Engineer: The target is a response regulator from the Terrabacteria group, possibly just one domain of it: MPVEVLICDDQEAFRSAAREVVAAVKGFEVVGLVETGEESVVAAGRLRPDLVLMDVNLPDIDGLEASRRITGADPKVVVLLLSTYDLEEFSSRIAGSGAIGFISKATFGPEVLCEVWARAAATD

The starting binder is a nanobody: QVQLVETGGGLVQPGGSLRLSCTASGFTFSFFWMTWYRQAPGKQRELVAVIGPSGGRTNYTDSVRGRFTISRDNTKNMVYLQMNSLKPEDTAVYYCNVELGSSWGQGTQVTVSS

Here is the predicted structure of the unmutated complex.
Amino acid sequence: MPVEVLICDDQEAFRSAAREVVAAVKGFEVVGLVETGEESVVAAGRLRPDLVLMDVNLPDIDGLEASRRITGADPKVVVLLLSTYDLEEFSSRIAGSGAIGFISKATFGPEVLCEVWARAAATD
Amino acid sequence: QVQLVETGGGLVQPGGSLRLSCTASGFTFSFFWMTWYRQAPGKQRELVAVIGPSGGRTNYTDSVRGRFTISRDNTKNMVYLQMNSLKPEDTAVYYCNVELGSSWGQGTQVTVSS
């Protein structure tokens, strides 16, 4: 069974680029594309994706709040936050979001998906 | 500014052991997953092991599972990789990482050779 990915970003160019990255990685597939934080919460409940790629900067609720709602409703859903912000400026806010990690949009690529999924599969 | 400094590499015979260390600074270490990667000459950088913020959650690439152990000390901002039963195919430069591939140190060379 492939890892089912929901992409949430309000920019069409990034949604298209992220879809291509996911398609290039064996064992992953996109099951939905949404443009707002509230849409992502609804879509996650309906589609039950394994992974959500969540832009922090969204037009309604931000990606941190959307992540908190999604993971609060279903802890099995893994959220990776995507942003233009630096790690140092953002680190304290990530801890409350339920997200498994945070990456700059500029560095998002196939290797990131493999690492994120290795984190998701980590055991005690 | 994020800084990652890897140490502990060296030359060992097959079957030998090494312990790698990574000193991290410039971010709140205990909030983040840490990762070891490696890169052999002419190869792409590959994931080796991951460890969660508290140190309890770990995972490994299949080729090292059972031989390598990742650990961390949040009081010292350090992550470690204990490498046992080393094989020639483990020869690589080893890197630790925090930003999912966006910040890299110089790495430390591990050479497994008879």

Where does it sit?

Analyst: Numbering each chain sequentially, the nanobody's CDR1 and CDR3 meet the target's helical stretch from L87 to I94. CDR3 also reaches target strand residue I103 and the helix carrying E115 and R119. Binder T35 and Y37 hydrogen-bond to E115, while CDR2 follows that helix into the tail around A122 and T123. All structures and outcomes here reflect a computer model's reading of the interface rather than an experiment.

Engineer: Take the starting design as the reference. The first trial is G56K in CDR2, where the glycine only grazes target T123 and D124. What happens?

Analyst: The substitution is predicted to be roughly neutral, so the reference stays. Lysine could in principle pair with the acidic D124, but it remains as peripheral as the glycine.

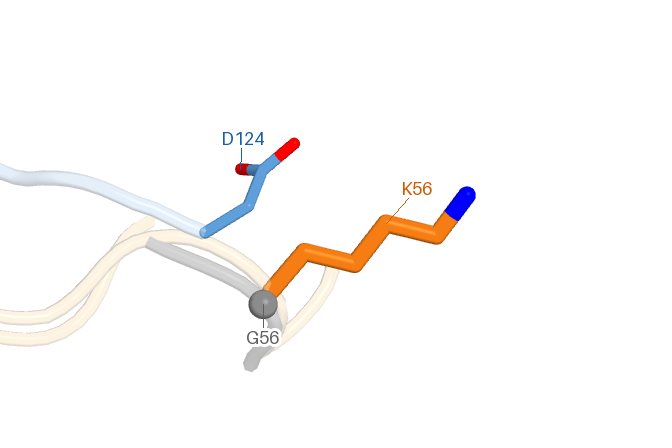
G56K beside target D124, with the old residue in gray, the new one in orange and the target in blue. Dashes in these pictures mark polar contacts in a single prediction; the text counts only contacts that most of the models share.

Engineer: What about F31N with T58R? In CDR1, F31 rests against target S91 and S92. In CDR2, T58 shares a backbone hydrogen bond with target T123.

Analyst: Computed binding goes up, and this becomes the reference. N31 hydrogen-bonds to the backbone of S91 and contacts A95, while R58 keeps the backbone bond to T123. Binder T28 also gains a hydrogen bond to S91, and binder V2 reaches L87. A small amide may suit this serine-bearing surface better than a phenyl ring, though neither substitution can be credited alone.

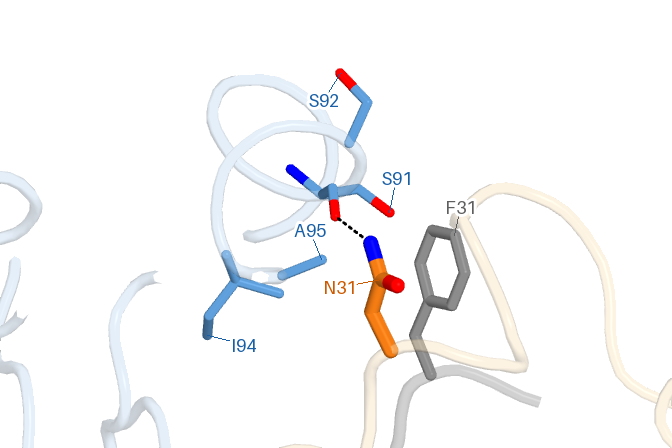
F31N with target S91, S92, I94 and A95.

Engineer: G56K comes up again on this reference, with G56 still at the fringe of target T123 and D124. How does it fare?

Analyst: Here it is predicted to be beneficial and is carried forward. K56 still only skims those residues. Elsewhere, binder V50 gains contact with target R119, and binder R57 loses a hydrogen bond to that residue's backbone. The contacts don't explain why the same substitution fares differently now.

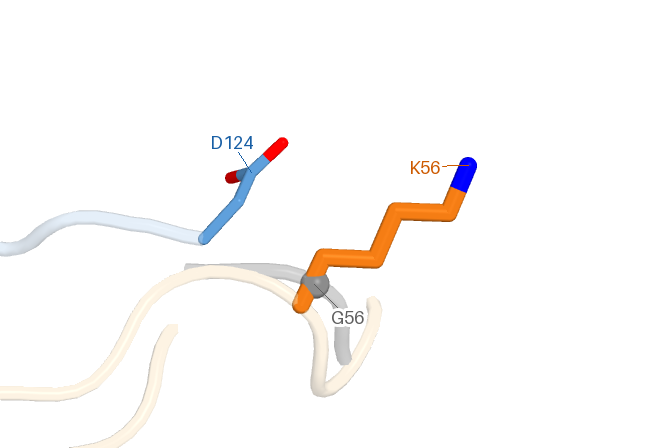
G56K near target D124.

Engineer: In CDR3, G101 just brushes target T107. What does G101M do?

Analyst: It brings a large predicted loss, and the reference is unchanged. The model cannot place this variant with confidence. Glycine takes little room and permits unusual backbone angles, and the loop may depend on either property.

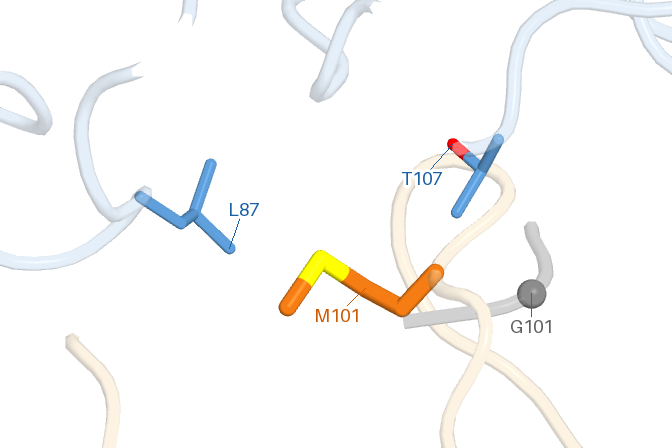
G101M with target L87 and T107.

Engineer: Binder N59, in CDR2, hydrogen-bonds to the backbone of target A118 and lies against A122. And N59L?

Analyst: Computed binding goes down sharply. Leucine contacts A118, A121 and A122, but its side chain cannot hydrogen-bond. Binder R57 picks up T123, while binder V50 loses R119. An alanine-rich patch looks inviting for leucine, yet the amide's bond to the backbone seems to matter more than added nonpolar contact.

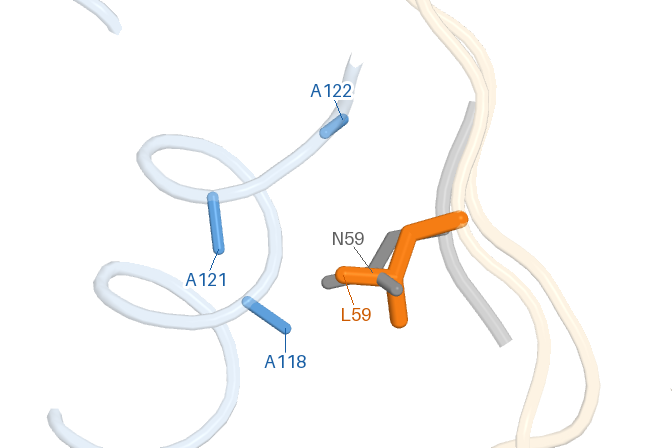
N59L against target A118, A121 and A122.

Engineer: E99D shortens an acidic CDR3 side chain that leans on target L87. What is the result?

Analyst: It is predicted to stabilize the complex, giving a new reference. D99 makes only glancing contact with target L87, F102 and I103. Binder S102 gains a hydrogen bond to T107, while binder Q1 loses its backbone bond to E88 and binder W33 loses its bond to the backbone of target I100. Drawing a charge back from a nonpolar patch may help CDR3 settle, but these mixed changes leave the cause uncertain.

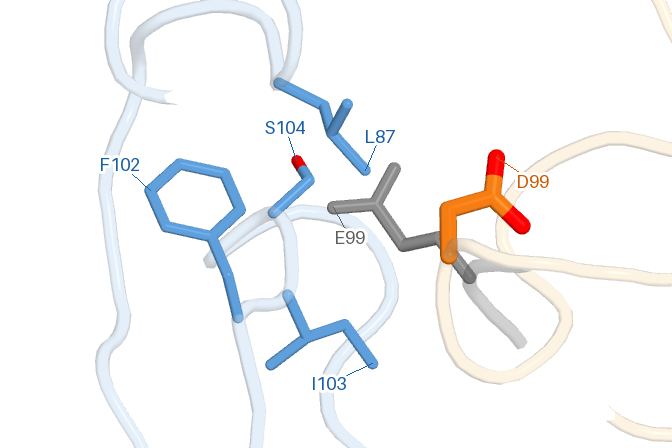
E99D near target L87, F102, I103 and S104.

Engineer: Binder T35, in CDR1, touches target E115 and hydrogen-bonds to it. How does T35W come out?

Analyst: It is predicted to be strongly deleterious, with no reliable arrangement of the complex. Tryptophan removes the hydroxyl that serves the glutamate and probably crowds a spot suited to a small side chain.

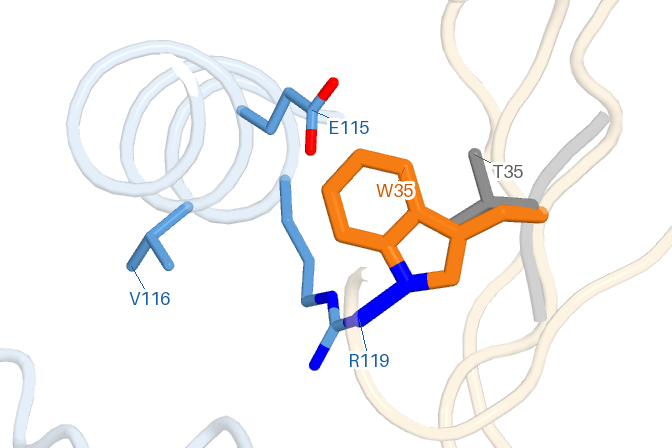
T35W with target E115, V116 and R119.

Engineer: F27L keeps a hydrophobic residue in CDR1, where the phenylalanine meets target L87. What follows?

Analyst: A predicted loss, so F27 stays. Leucine drops the L87 contact and only brushes S91. Being hydrophobic is apparently not enough here, and the ring's reach or flat face may be needed.

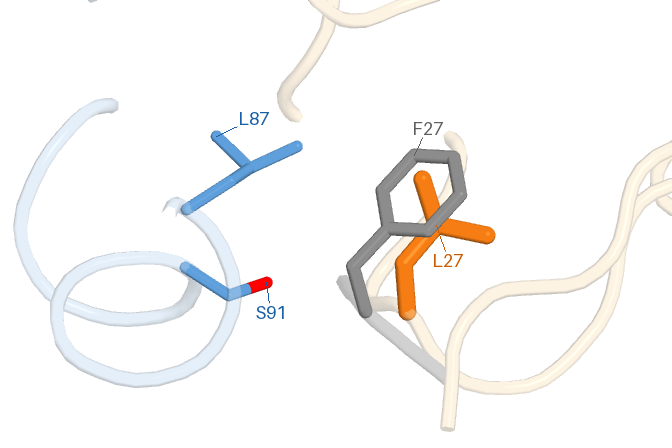
F27L with target L87 and S91.

Engineer: Consider R57I together with S102H. In CDR2, R57 hydrogen-bonds to the backbone of target A120 and A122 and lies along A122. In CDR3, S102 touches and hydrogen-bonds to target T107.

Analyst: The pair is predicted to destabilize the complex considerably. I57 contacts A122 and T123 but loses the hydrogen bonds. H102 keeps a bond to T107 and adds contact with S104, and binder Q1 regains its backbone bond to E88. The missing arginine bonds are a plausible cause, although the histidine could contribute too.

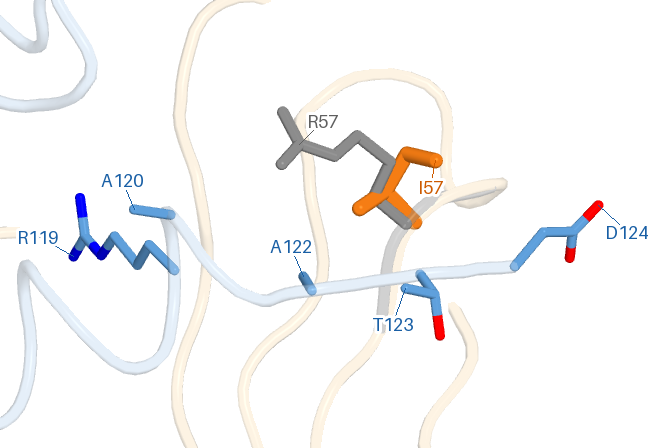
R57I beside target R119, A120, A122, T123 and D124.

Engineer: Binder F32, in CDR1, nestles against target L87, S91 and I94. What about F32Q?

Analyst: Computed binding goes down. Glutamine retains only light contact with L87 and S91. Binder N31 also loses A95, though binder V50 gains A118. A flexible polar chain probably covers the leucine and isoleucine less well than the phenyl ring does.

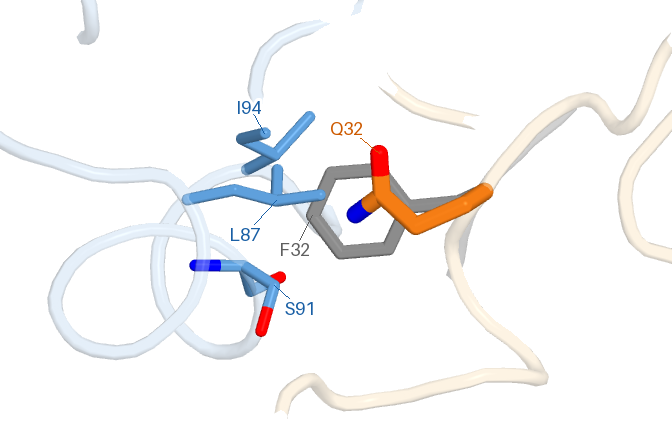
F32Q with target L87, S91 and I94.

Engineer: Its neighbor W33 lies against target I100, R119 and A122. What does W33D give?

Analyst: A large predicted loss, with no dependable placement of the nanobody. Aspartate might seem a natural partner for R119, but it gives up the broad ring that can cover both nonpolar residues and the arginine's long side chain. That lost surface is the likely problem.

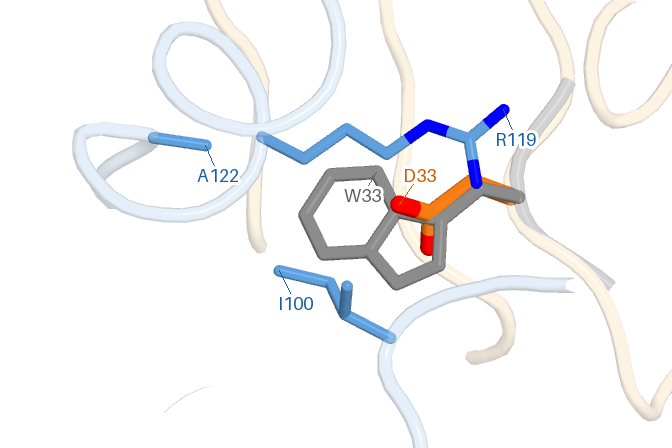
W33D overlaid on the reference pose, with target I100, R119 and A122.

Engineer: Back in CDR3, V98 contacts target L87. How does V98Y compare?

Analyst: It is predicted to be deleterious. Tyrosine still meets L87, but binder F27 loses that contact and binder T28 loses its hydrogen bonds to S91. The larger ring seems to displace CDR1, so a substitution can keep its own contact while costing others.

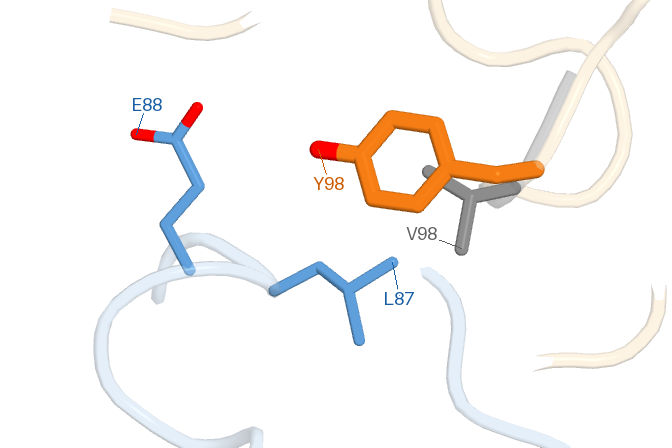
V98Y beside target L87 and E88.

Engineer: Now V50W with S102Y. Binder V50, in CDR2, touches target E115 and R119, and binder S102 has its hydrogen bond to T107. What happens?

Analyst: Computed binding drops steeply, and the model finds no convincing complex. Both substitutions put a large ring in place of a small side chain, so crowding is plausible, but their effects cannot be separated.

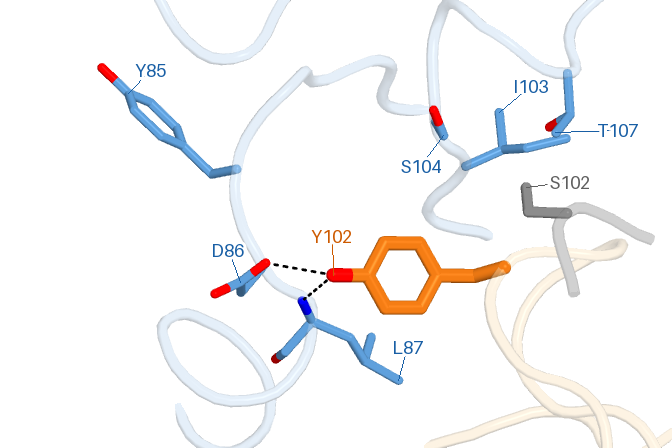
S102Y among target Y85, D86, L87, I103, S104 and T107.

Engineer: And V50R with L100F? V50 sits by E115 and R119 as before, while binder L100, in CDR3, fits among target I103, V112, E115, V116 and R119.

Analyst: This pair is predicted to be highly deleterious, and the binding geometry is left uncertain. Arginine could pair with E115, but it also brings bulk and positive charge next to R119. Phenylalanine may fit poorly in the leucine's largely hydrophobic niche. Either or both could be responsible.

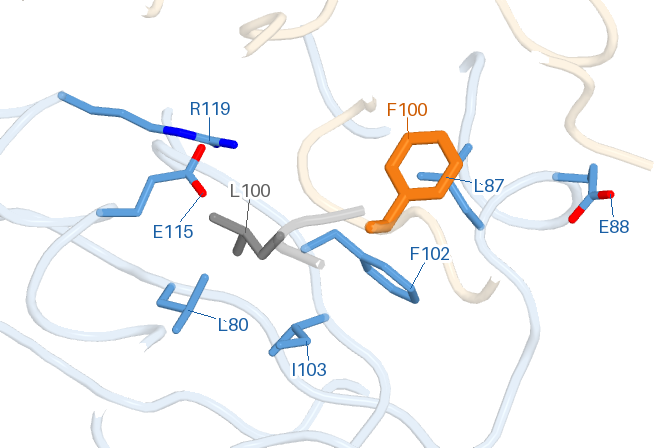
L100F overlaid on the reference pose, with surrounding target residues including F102, I103, E115 and R119.

Engineer: N59K returns to the asparagine that bonds to the backbone of target A118 and touches A122. How does lysine do?

Analyst: It gives a predicted loss, milder than leucine's against the earlier reference. K59 contacts A118, A121 and A122 without making the hydrogen bond. Binder Y37 loses close contact with E115, while binder Q1 gains a backbone bond to E88. Both replacements suggest that asparagine's short amide is well placed for this backbone.

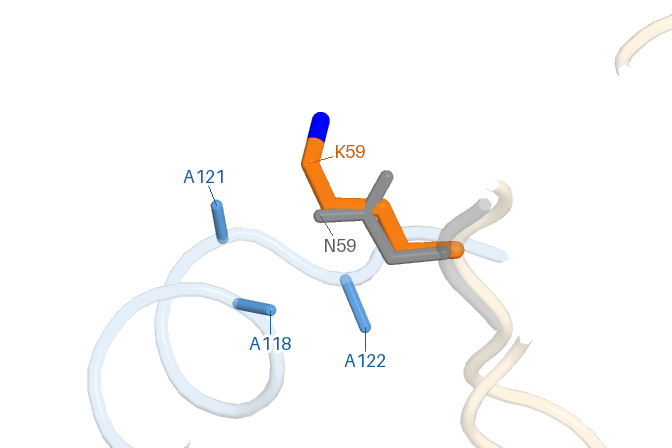
N59K against target A118, A121 and A122.

Engineer: What about R57Y by itself, replacing the arginine that rests on target A122 and bonds to the A120 and A122 backbone?

Analyst: It is predicted to destabilize the complex severely, and no trustworthy structure emerges. Arginine can donate hydrogen bonds to the carbonyls exposed where a helix ends. Neither tyrosine nor isoleucine is likely to reproduce that arrangement.

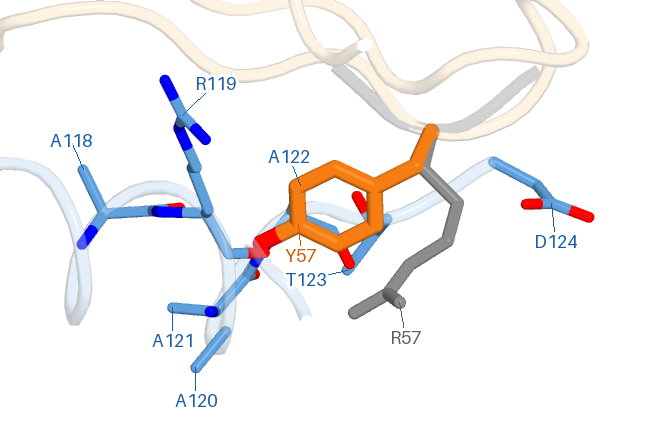
R57Y overlaid on the reference pose, beside target A118 through D124.

Engineer: F32W enlarges the ring that meets target L87, S91 and I94. What is the outcome?

Analyst: Computed binding goes far down. Tryptophan keeps those contacts, reaches target F102 and hydrogen-bonds to S91, while binder S102 loses close contact with T107. The local contacts don't account for so large a loss. Together with F32Q, it suggests a site sensitive to both size and polarity.

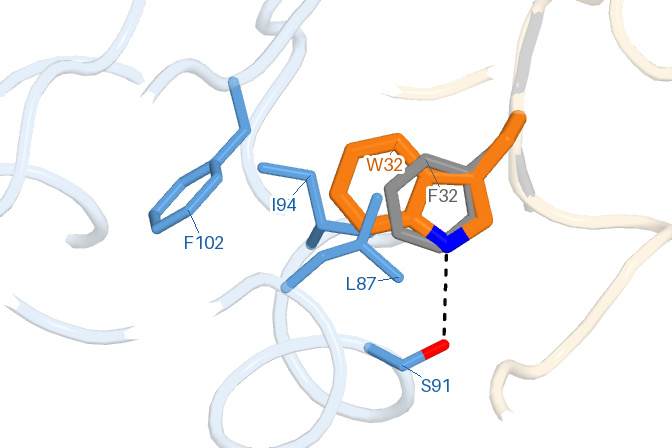
F32W with target L87, S91, I94 and F102.

Engineer: Which design comes out best overall?

Analyst: The one carrying F31N, G56K, T58R and E99D. It shows a large predicted gain over the start, and its interface is modelled with confidence.

Its sequence is: QVQLVETGGGLVQPGGSLRLSCTASGFTFSNFWMTWYRQAPGKQRELVAVIGPSGKRRNYTDSVRGRFTISRDNTKNMVYLQMNSLKPEDTAVYYCNVDLGSSWGQGTQVTVSS

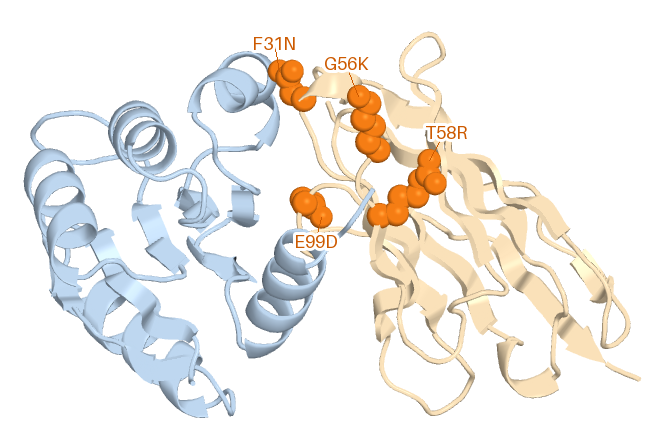
The final complex, with the target in pale blue, the binder in pale orange and the substituted side chains as orange spheres.

Engineer: So what does this target want from a binder?

Analyst: The predictions favor closely fitted nonpolar contacts bordered by hydrogen bonds. Around target L87 and I94, that means phenylalanines at binder 27 and 32 and a compact V98, with T28 and N31 bonding to S91. Along the helix bearing E115 and R119, they favor the broad ring of W33 and the small hydroxyl side chain of T35, with Y37 also bonding to E115. At that helix's end, they favor R57 and N59 as donors to the target backbone.

In CDR3 they favor the shorter acid at 99 and glycine at 101. Binder V50, L100 and S102 also belong to the interface, but they change only in paired substitutions, so their individual requirements are less certain. The same holds for N31 and R58, and the predicted benefit of K56 appears only alongside them.

The predictions argue against adding bulk at 32, 35, 98 or 101, replacing the rings at 27, 32 or 33 with smaller side chains, and trading hydrogen bonds to the target backbone for extra nonpolar contact.